Nanobody substitutions against a Salinimicrobium DUF2141 protein

A loop phenylalanine, with a leucine and a threonine just before it, is the most distinctive residue of this site on the DUF2141 domain-containing protein from Salinimicrobium. Every structure and binding effect described here is computed, not measured.

Target sequence: MKNLIYLAFLFLSLGSQAQSADLSVEVSNVSGTKGIVIFSLFNKKNFMGPSPLSSLRAKIKDGLASASFKDLKPGEYGVIALHDKNENGKMDYSVQGMPLEDYGVSNNTLTFGPPQWEDAAFIIESKDKELKIRF

Starting nanobody sequence: EVQLVESGGGLVQAGGSLRLSCAASGRTFSSAHMGWFRQAPGKERTFVARISYKGNSVYYADSVKGRFTISRDNAKNTVYLQMNSLKPEDTAIYYCAALVRNEDGTKVVYWGQGTQVTVSS

Structure prediction before any mutation:
């Protein structure tokens, strides 16, 4: 007993805090001034589904629309940007499979038909991230 | 500029198989997203399948999923469509297409001349 060394519990556990990051998104080639741009954030499970993790609306100014998703947990995400010209909140892709002129995806992948998760997926870790999306 | 030439079409009985090929010439094949479309008599041209330029992302129209397989061989500048379990409603002219983004950022689609597929019952 008298030879015991009291190790002060100074090893507060390694950084157990939840990491989070902000995701800035931007489209700089919006044509026209009508409507808004909707940025929708997805994970793999809900990609292109009716219930994104989050959606942000952005006004168009000088061909540019931007928004920021705050406090994202680490993980895989995908972003769809849509120019909602009539502000009806709907995303359409051509049934003929031609690229839609008024949308873009994270990673700027260009495809016939609707984008798939692999076309859009990116990783958020501890650092803020910026995506420049093209229509 | 990309030139696309389809081949492998023909007449086949329902339930049969065909393999279409699309040979590309020009400088941009390895950067092009490739697709197959088809046009039935009196109908609009419709999407069938696509493959990304790396070959790692594919997508099919619901009407062909599970029966058709798209693939590409970048060494041969060729994209393929393996068509199995063919049905009379698959009868159409099949077109190869290439999608690229120009230097000015615009999207451009190049089309082949088409190859006829006829599926008889």
């Amino acid at each position: 007993m008298k030879n015991l060394i009291y190790l002060a519990f100074l090893f507060l556990s390694l950084g157990s805090q939840a990491q989070s990051a902000d995701l800035s998104v931007e489209v700089s080639n919006v044509s026209g001034t009508k409507g808004i741009v909707i940025f929708s954030l997805f994970n793999k499970k809900n990609f292109m589904g009716p219930s994104p993790l989050s959606s942000l609306r952005a006004k168009i100014k000088d061909g540019l629309a931007s928004a920021s998703f705050k406090d994202l947990k680490p993980g895989e995400y995908g972003v769809i940007a849509l120019h909602d010209k009539n502000e009806n909140g709907k995303m359409d892709y051509s049934v003929q499979g031609m690229p839609l002129e008024d949308y873009g995806v994270s990673n700027n992948t260009l495809t016939f038909g609707p984008p798939q998760w692999e076309d859009a997926a990116f990783i958020i870790e501890s650092k803020d991230k910026e995506l420049k999306i093209r229509f | 500029e990309v030139q696309l030439v389809e081949s492998g079409g023909g007449l086949v009985q329902a339930g049969g198989s065909l393999r279409l090929s699309c040979a590309a010439s020009g400088r941009t094949f390895s950067s092009a997203h490739m697709g197959w479309f088809r046009q039935a008599p009196g109908k609009e041209r419709t999407f069938v399948a696509r493959i990304s330029y790396k070959g790692n992302s594919v997508y099919y129209a619901d009407s062909v999923k599970g029966r058709f397989t798209i693939s590409r061989d970048n060494a041969k500048n060729t994209v393929y469509l393996q068509m199995n379990s063919l049905k009379p409603e698959d009868t159409a002219i099949y077109y190869c297409a290439a999608l690229v983004r120009n230097e000015d950022g615009t999207k451009v689609v190049y089309w082949g001349q088409g190859t006829q597929v006829t599926v008889s019952s």

Numbering is sequential along each chain and follows no antibody scheme. The binder initially surrounds target Phe112 with Phe37, Phe47, Arg50, Ala97, Leu99 and Val109, while CDR2 reaches target Asp119 and CDR3 reaches target Arg134. All substitutions are in the binder, and each design is compared with the baseline, the best design up to that point.

R101K+V109A is expected to reduce affinity. In the baseline's CDR3, Arg101 rests against target Leu110 and Arg134, despite sharing the latter's charge, and Val109 meets target Met98 and Phe112. The variant cannot be placed reliably, so lost nonpolar surface is only a possible explanation.

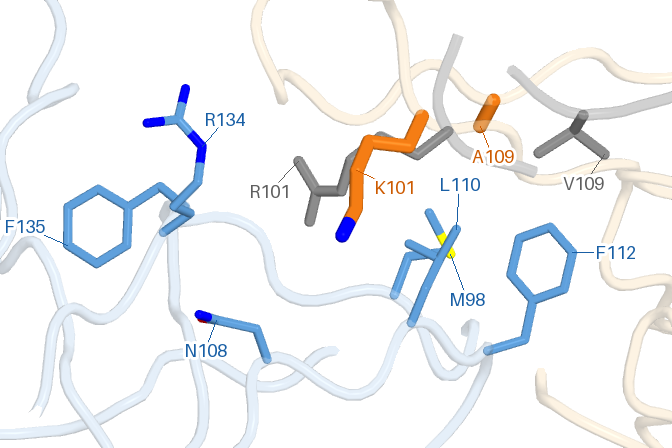
R101K+V109A near target Leu110, Phe112 and Arg134, with old side chains in gray, new ones in orange and target residues in blue. Dashes in these pictures mark polar contacts in a single prediction; the text goes by what most predictions agree on, which may be fewer bonds.

For Y59E+L99F, predicted affinity falls sharply. Tyr59 in CDR2 normally covers target Pro114 and Gln116, and Leu99 in CDR3 fits against target Pro99 and Leu110 through Phe112. Both contacts are altered at once, and no dependable complex emerges to show which matters.

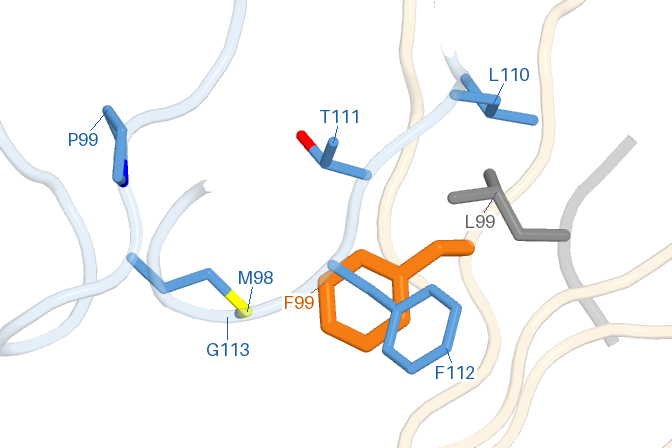
L99F beside target Pro99, Leu110, Thr111 and Phe112.

A98L+G105A+V109I is predicted to be strongly deleterious. Ala98 only grazes target Phe112, and Gly105 only grazes target Arg134. All three substitutions add bulk to CDR3, but the binding mode is too uncertain to identify a cause.

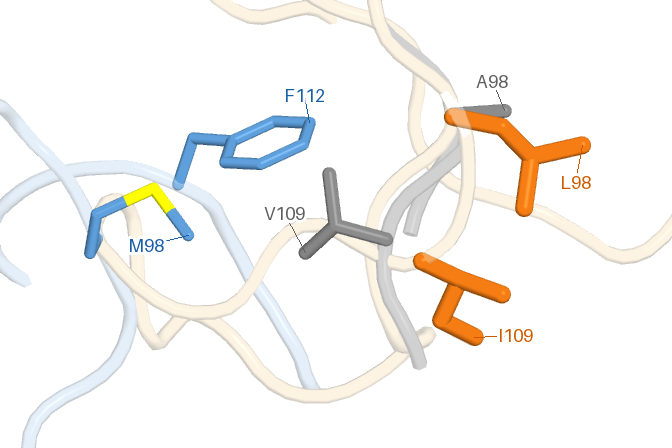
V109I+A98L, laid onto the earlier design's pose, near target Met98 and Phe112.

R50D+S57R is expected to enhance affinity and becomes the baseline. In CDR2, Arg50 gives up hydrogen bonds to target Thr111 and the Pro114 backbone, along with a salt bridge to Asp119. The shorter Asp50 bonds to the backbone of target Phe112 and Gly113, whose amide groups plausibly suit a carboxylate. Arg57 takes over the salt bridge, where serine offered only a hydrogen bond. The pair thus appears to engage the loop while keeping a partner for the target's negative charge.

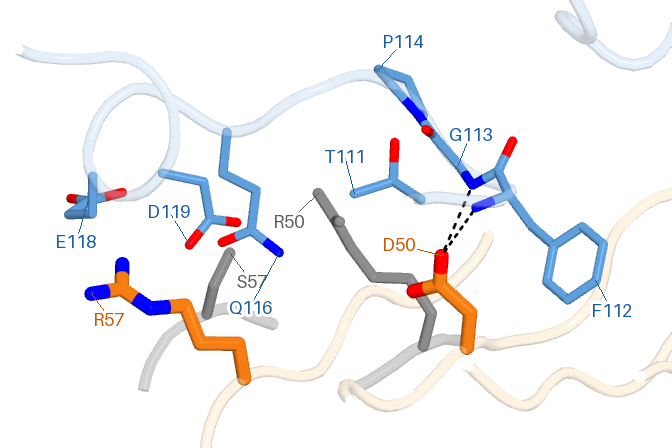
R50D+S57R with target Phe112, Gly113, Glu118 and Asp119.

The predicted effect of D50S+R101G+D104S is strongly negative. It removes the new carboxylate and the Arg101 side chain, which by now bonds to the backbone of target Arg134 and Phe135. Asp104 contacts target Arg134 through its own backbone. Weakening two separate anchors may explain why the model finds no convincing placement.

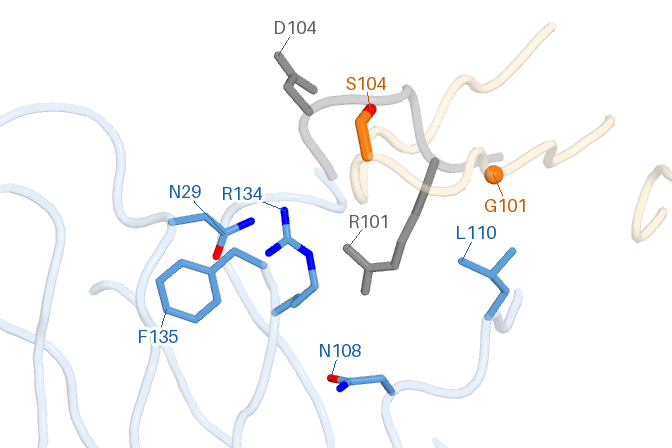
R101G+D104S near target Leu110, Arg134 and Phe135.

With D50E+L99W, predicted affinity again drops steeply. Glutamate keeps the charge at position 50 but lengthens its reach, and tryptophan is much larger than the leucine beside target Leu110 through Phe112. A poorer fit is plausible, though the variant's contacts are unresolved.

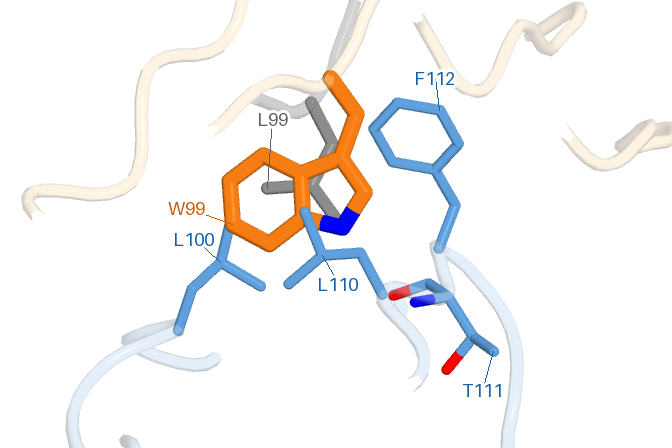
L99W beside target Leu100, Leu110, Thr111 and Phe112.

V100Y+T106N is predicted to be beneficial, and both CDR3 substitutions are carried forward. Binder Tyr100, like the valine before it, only brushes target Leu110. Thr106 has no stable partner, whereas Asn106 hydrogen-bonds to target Asn29 and Arg134, and the binder's Gly105 backbone gains a bond to Arg134. An amide can both donate and accept hydrogen bonds, making Asn106 the likelier contributor, although it is not tested alone.

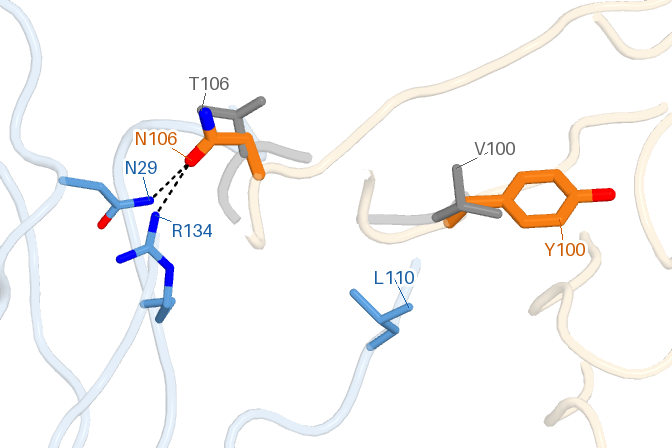
T106N+V100Y with target Asn29, Leu110 and Arg134.

L99F+G105E is expected to reduce affinity greatly. Phe99 keeps leucine's contacts with target Leu110 through Phe112 but misses target Leu100, as does binder Lys107 in this variant. Glu105 lies against target Arg134 without forming a salt bridge, and glycine's backbone bond disappears. An opposite charge nearby seems a poor substitute for the original loop geometry.

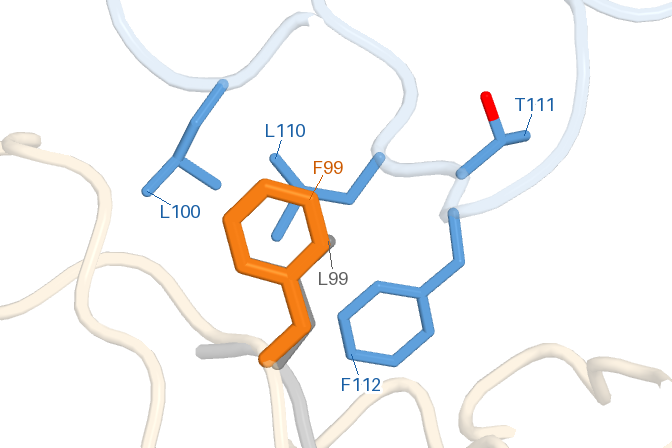
L99F among target Leu100, Leu110, Thr111 and Phe112.

G35P+G105Q+K107V has a large negative predicted effect. Pro35 in CDR1 touches target Phe112 more fully than glycine, but binder Asp50 loses its bond to that residue's backbone. Gln105 also forfeits the backbone bond to target Arg134. Lys107 normally bonds to the backbone of target Leu100 and Tyr103 while lying along Leu100, Leu110 and Phe135. Valine has neither the length nor the amine for this, and merely skims target Leu110.

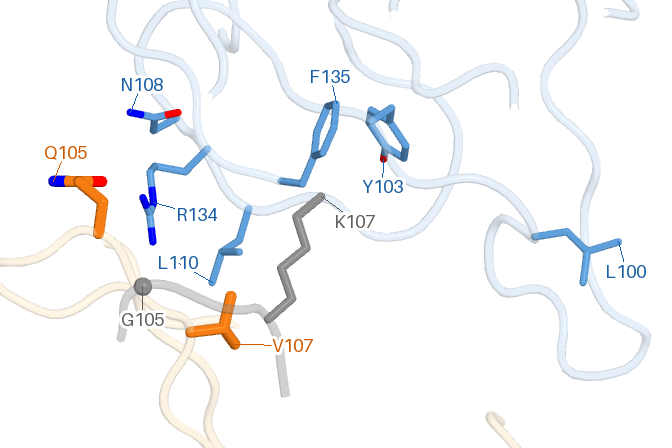
K107V+G105Q near target Leu100, Tyr103, Leu110 and Arg134.

Predicted affinity rises with H33L+K54S+V109I, which becomes the baseline. Leu33 in CDR1 sacrifices histidine's hydrogen bond to the target Leu110 backbone but still covers Leu110 through Phe112, a largely nonpolar surface that may prefer leucine. Ile109 keeps valine's contact with target Phe112 and also reaches Leu100. Position 54 in CDR2 has no lasting contact with either side chain. The individual contributions cannot be separated here.

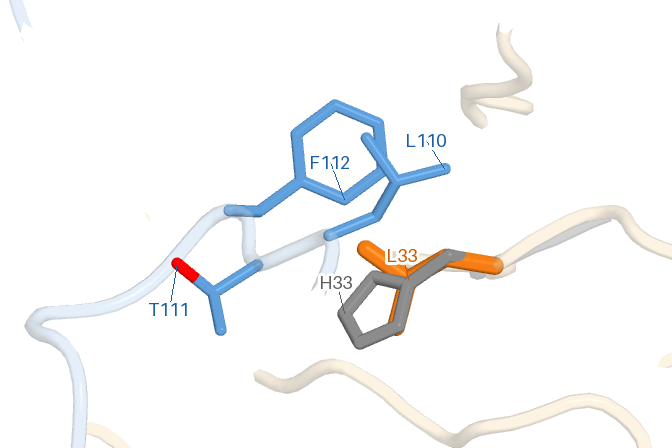
H33L against target Leu110, Thr111 and Phe112.

L33F+R57N+K107T is predicted to be highly deleterious. It enlarges the side chain facing target Leu110 through Phe112, removes the charge paired with target Asp119, and takes away the long lysine that bonds to the target backbone. Any of these could contribute, and the modelled complex is too uncertain to say more.

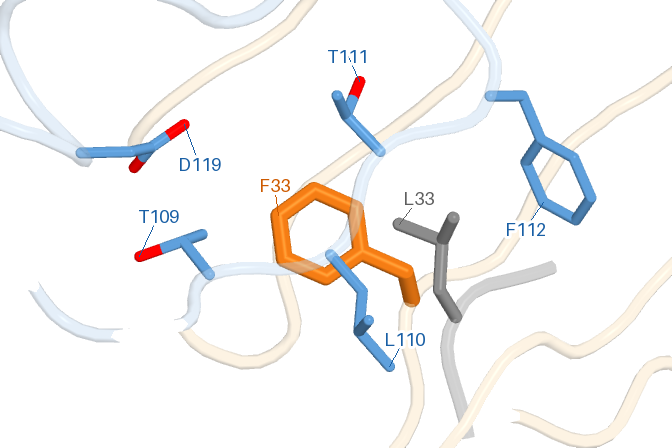
L33F near target Leu110, Thr111 and Phe112.

D50R+S54K, which restores two starting residues, is expected to reduce affinity. Arg50 bonds to the backbone of target Phe112 and Pro114 and regains its salt bridge to Asp119, but aspartate's bond to Gly113 is gone. Binder Arg57 also leaves target Thr111 and touches Glu118. Since Lys54 makes no persistent contact, the result suggests that aspartate suits position 50 better when Arg57 is present.

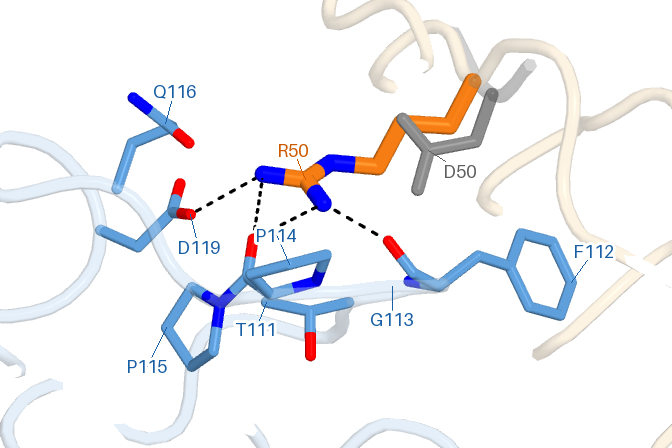
D50R with target Phe112, Gly113, Pro114 and Asp119.

The predicted effect of Y59Q+A97I+L99I is negative. Gln59 gains hydrogen bonds to target Thr111 and Gln116 but abandons Pro114, a natural partner for an aromatic ring. Ile97 in CDR3 meets target Phe112 just as alanine does, while Ile99 loses target Leu100. The binder's Arg57 sits less snugly and Gly105 loses its backbone bond, so the new polar contacts apparently fail to cover the losses.

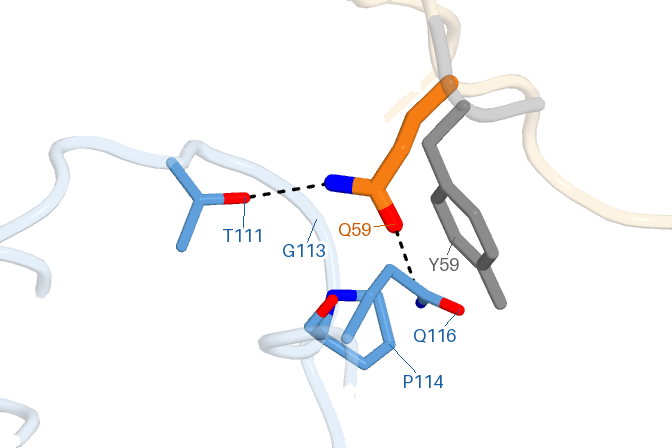
Y59Q beside target Thr111, Gly113, Pro114 and Gln116.

N102D+I109V is predicted to be neutral, and the baseline stays. Neither asparagine nor aspartate at CDR3 position 102 holds a target contact. Val109 retains target Phe112 but loses Leu100, which suggests that isoleucine's extra reach adds little and points toward the other substitutions that arrived with it.

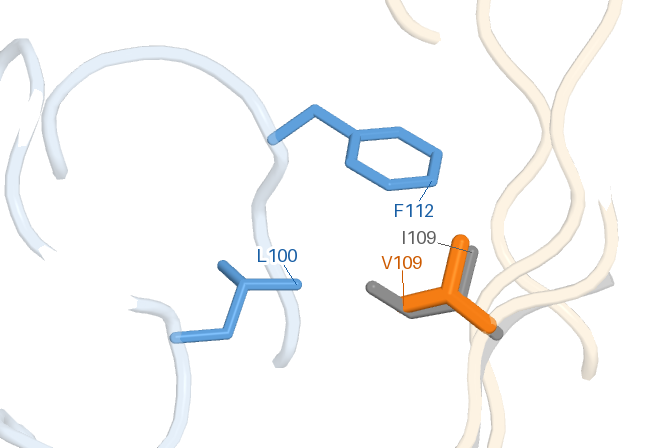
I109V near target Leu100 and Phe112.

Predicted affinity falls with Y59E+D104Y. Glu59 touches target Gly113 in place of Pro114 and Gln116, while Tyr104 preserves the backbone bond to target Arg134. Binder Leu99 and Lys107 both lose hold of target Leu100. The missing ring at position 59 is a plausible cause, though the CDR3 contacts change too.

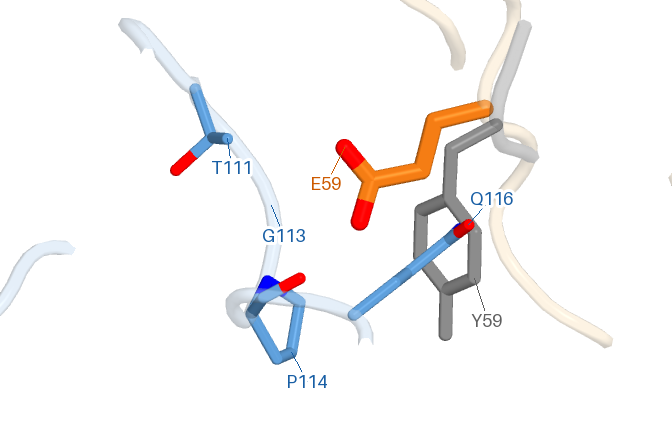
Y59E beside target Gly113, Pro114 and Gln116.

Y59R+L99I is expected to reduce affinity substantially. Arg59 keeps target Gln116 and adds a salt bridge to Asp119, but leaves Pro114. Ile99 again misses target Leu100, perhaps because it branches closer to the backbone than leucine. An additional salt bridge does not appear to make up for these nonpolar contacts.

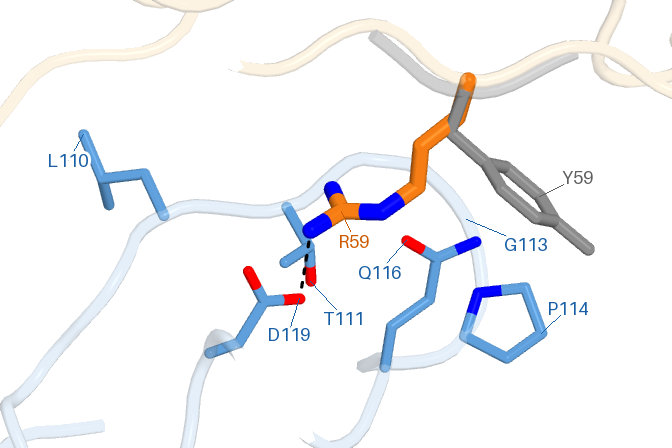
Y59R with target Pro114, Gln116 and Asp119.

The best design overall carries H33L+R50D+K54S+S57R+V100Y+T106N+V109I. Its predicted affinity is far above that of the starting nanobody, and its interface is modelled with confidence.

Final nanobody sequence: EVQLVESGGGLVQAGGSLRLSCAASGRTFSSALMGWFRQAPGKERTFVADISYSGNRVYYADSVKGRFTISRDNAKNTVYLQMNSLKPEDTAIYYCAALYRNEDGNKVIYWGQGTQVTVSS

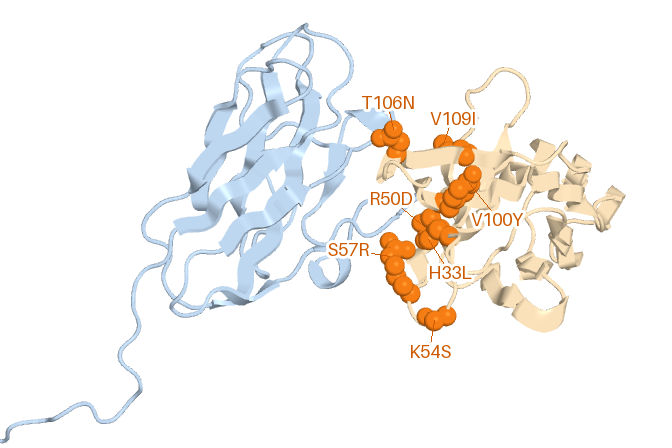
The whole final complex, with the target in pale blue, the binder in pale orange and side chains that differ from the start as orange spheres.

The predictions favor a close nonpolar fit around target Leu110 and Phe112, supplied by binder Leu33, Phe37, Phe47, Ala97, Leu99 and either isoleucine or valine at 109. In CDR2 they favor a short acid at 50 for the target loop's backbone, arginine at 57 for target Asp119, and tyrosine at 59 for target Pro114 and Gln116. In CDR3 they favor the long, basic Arg101 and Lys107, which combine nonpolar contact with bonds to the target backbone, along with Gly105 and an amide at 106 near target Asn29 and Arg134.

They argue against aromatic residues or isoleucine at binder position 99, polar or charged replacements for Tyr59, any larger residue at 105, and shortening Lys107. Each of these occurs only alongside other substitutions, so the guidance rests on recurring patterns. Extra hydrogen bonds or salt bridges are not favored when they cost the fit against target Leu100 or Pro114.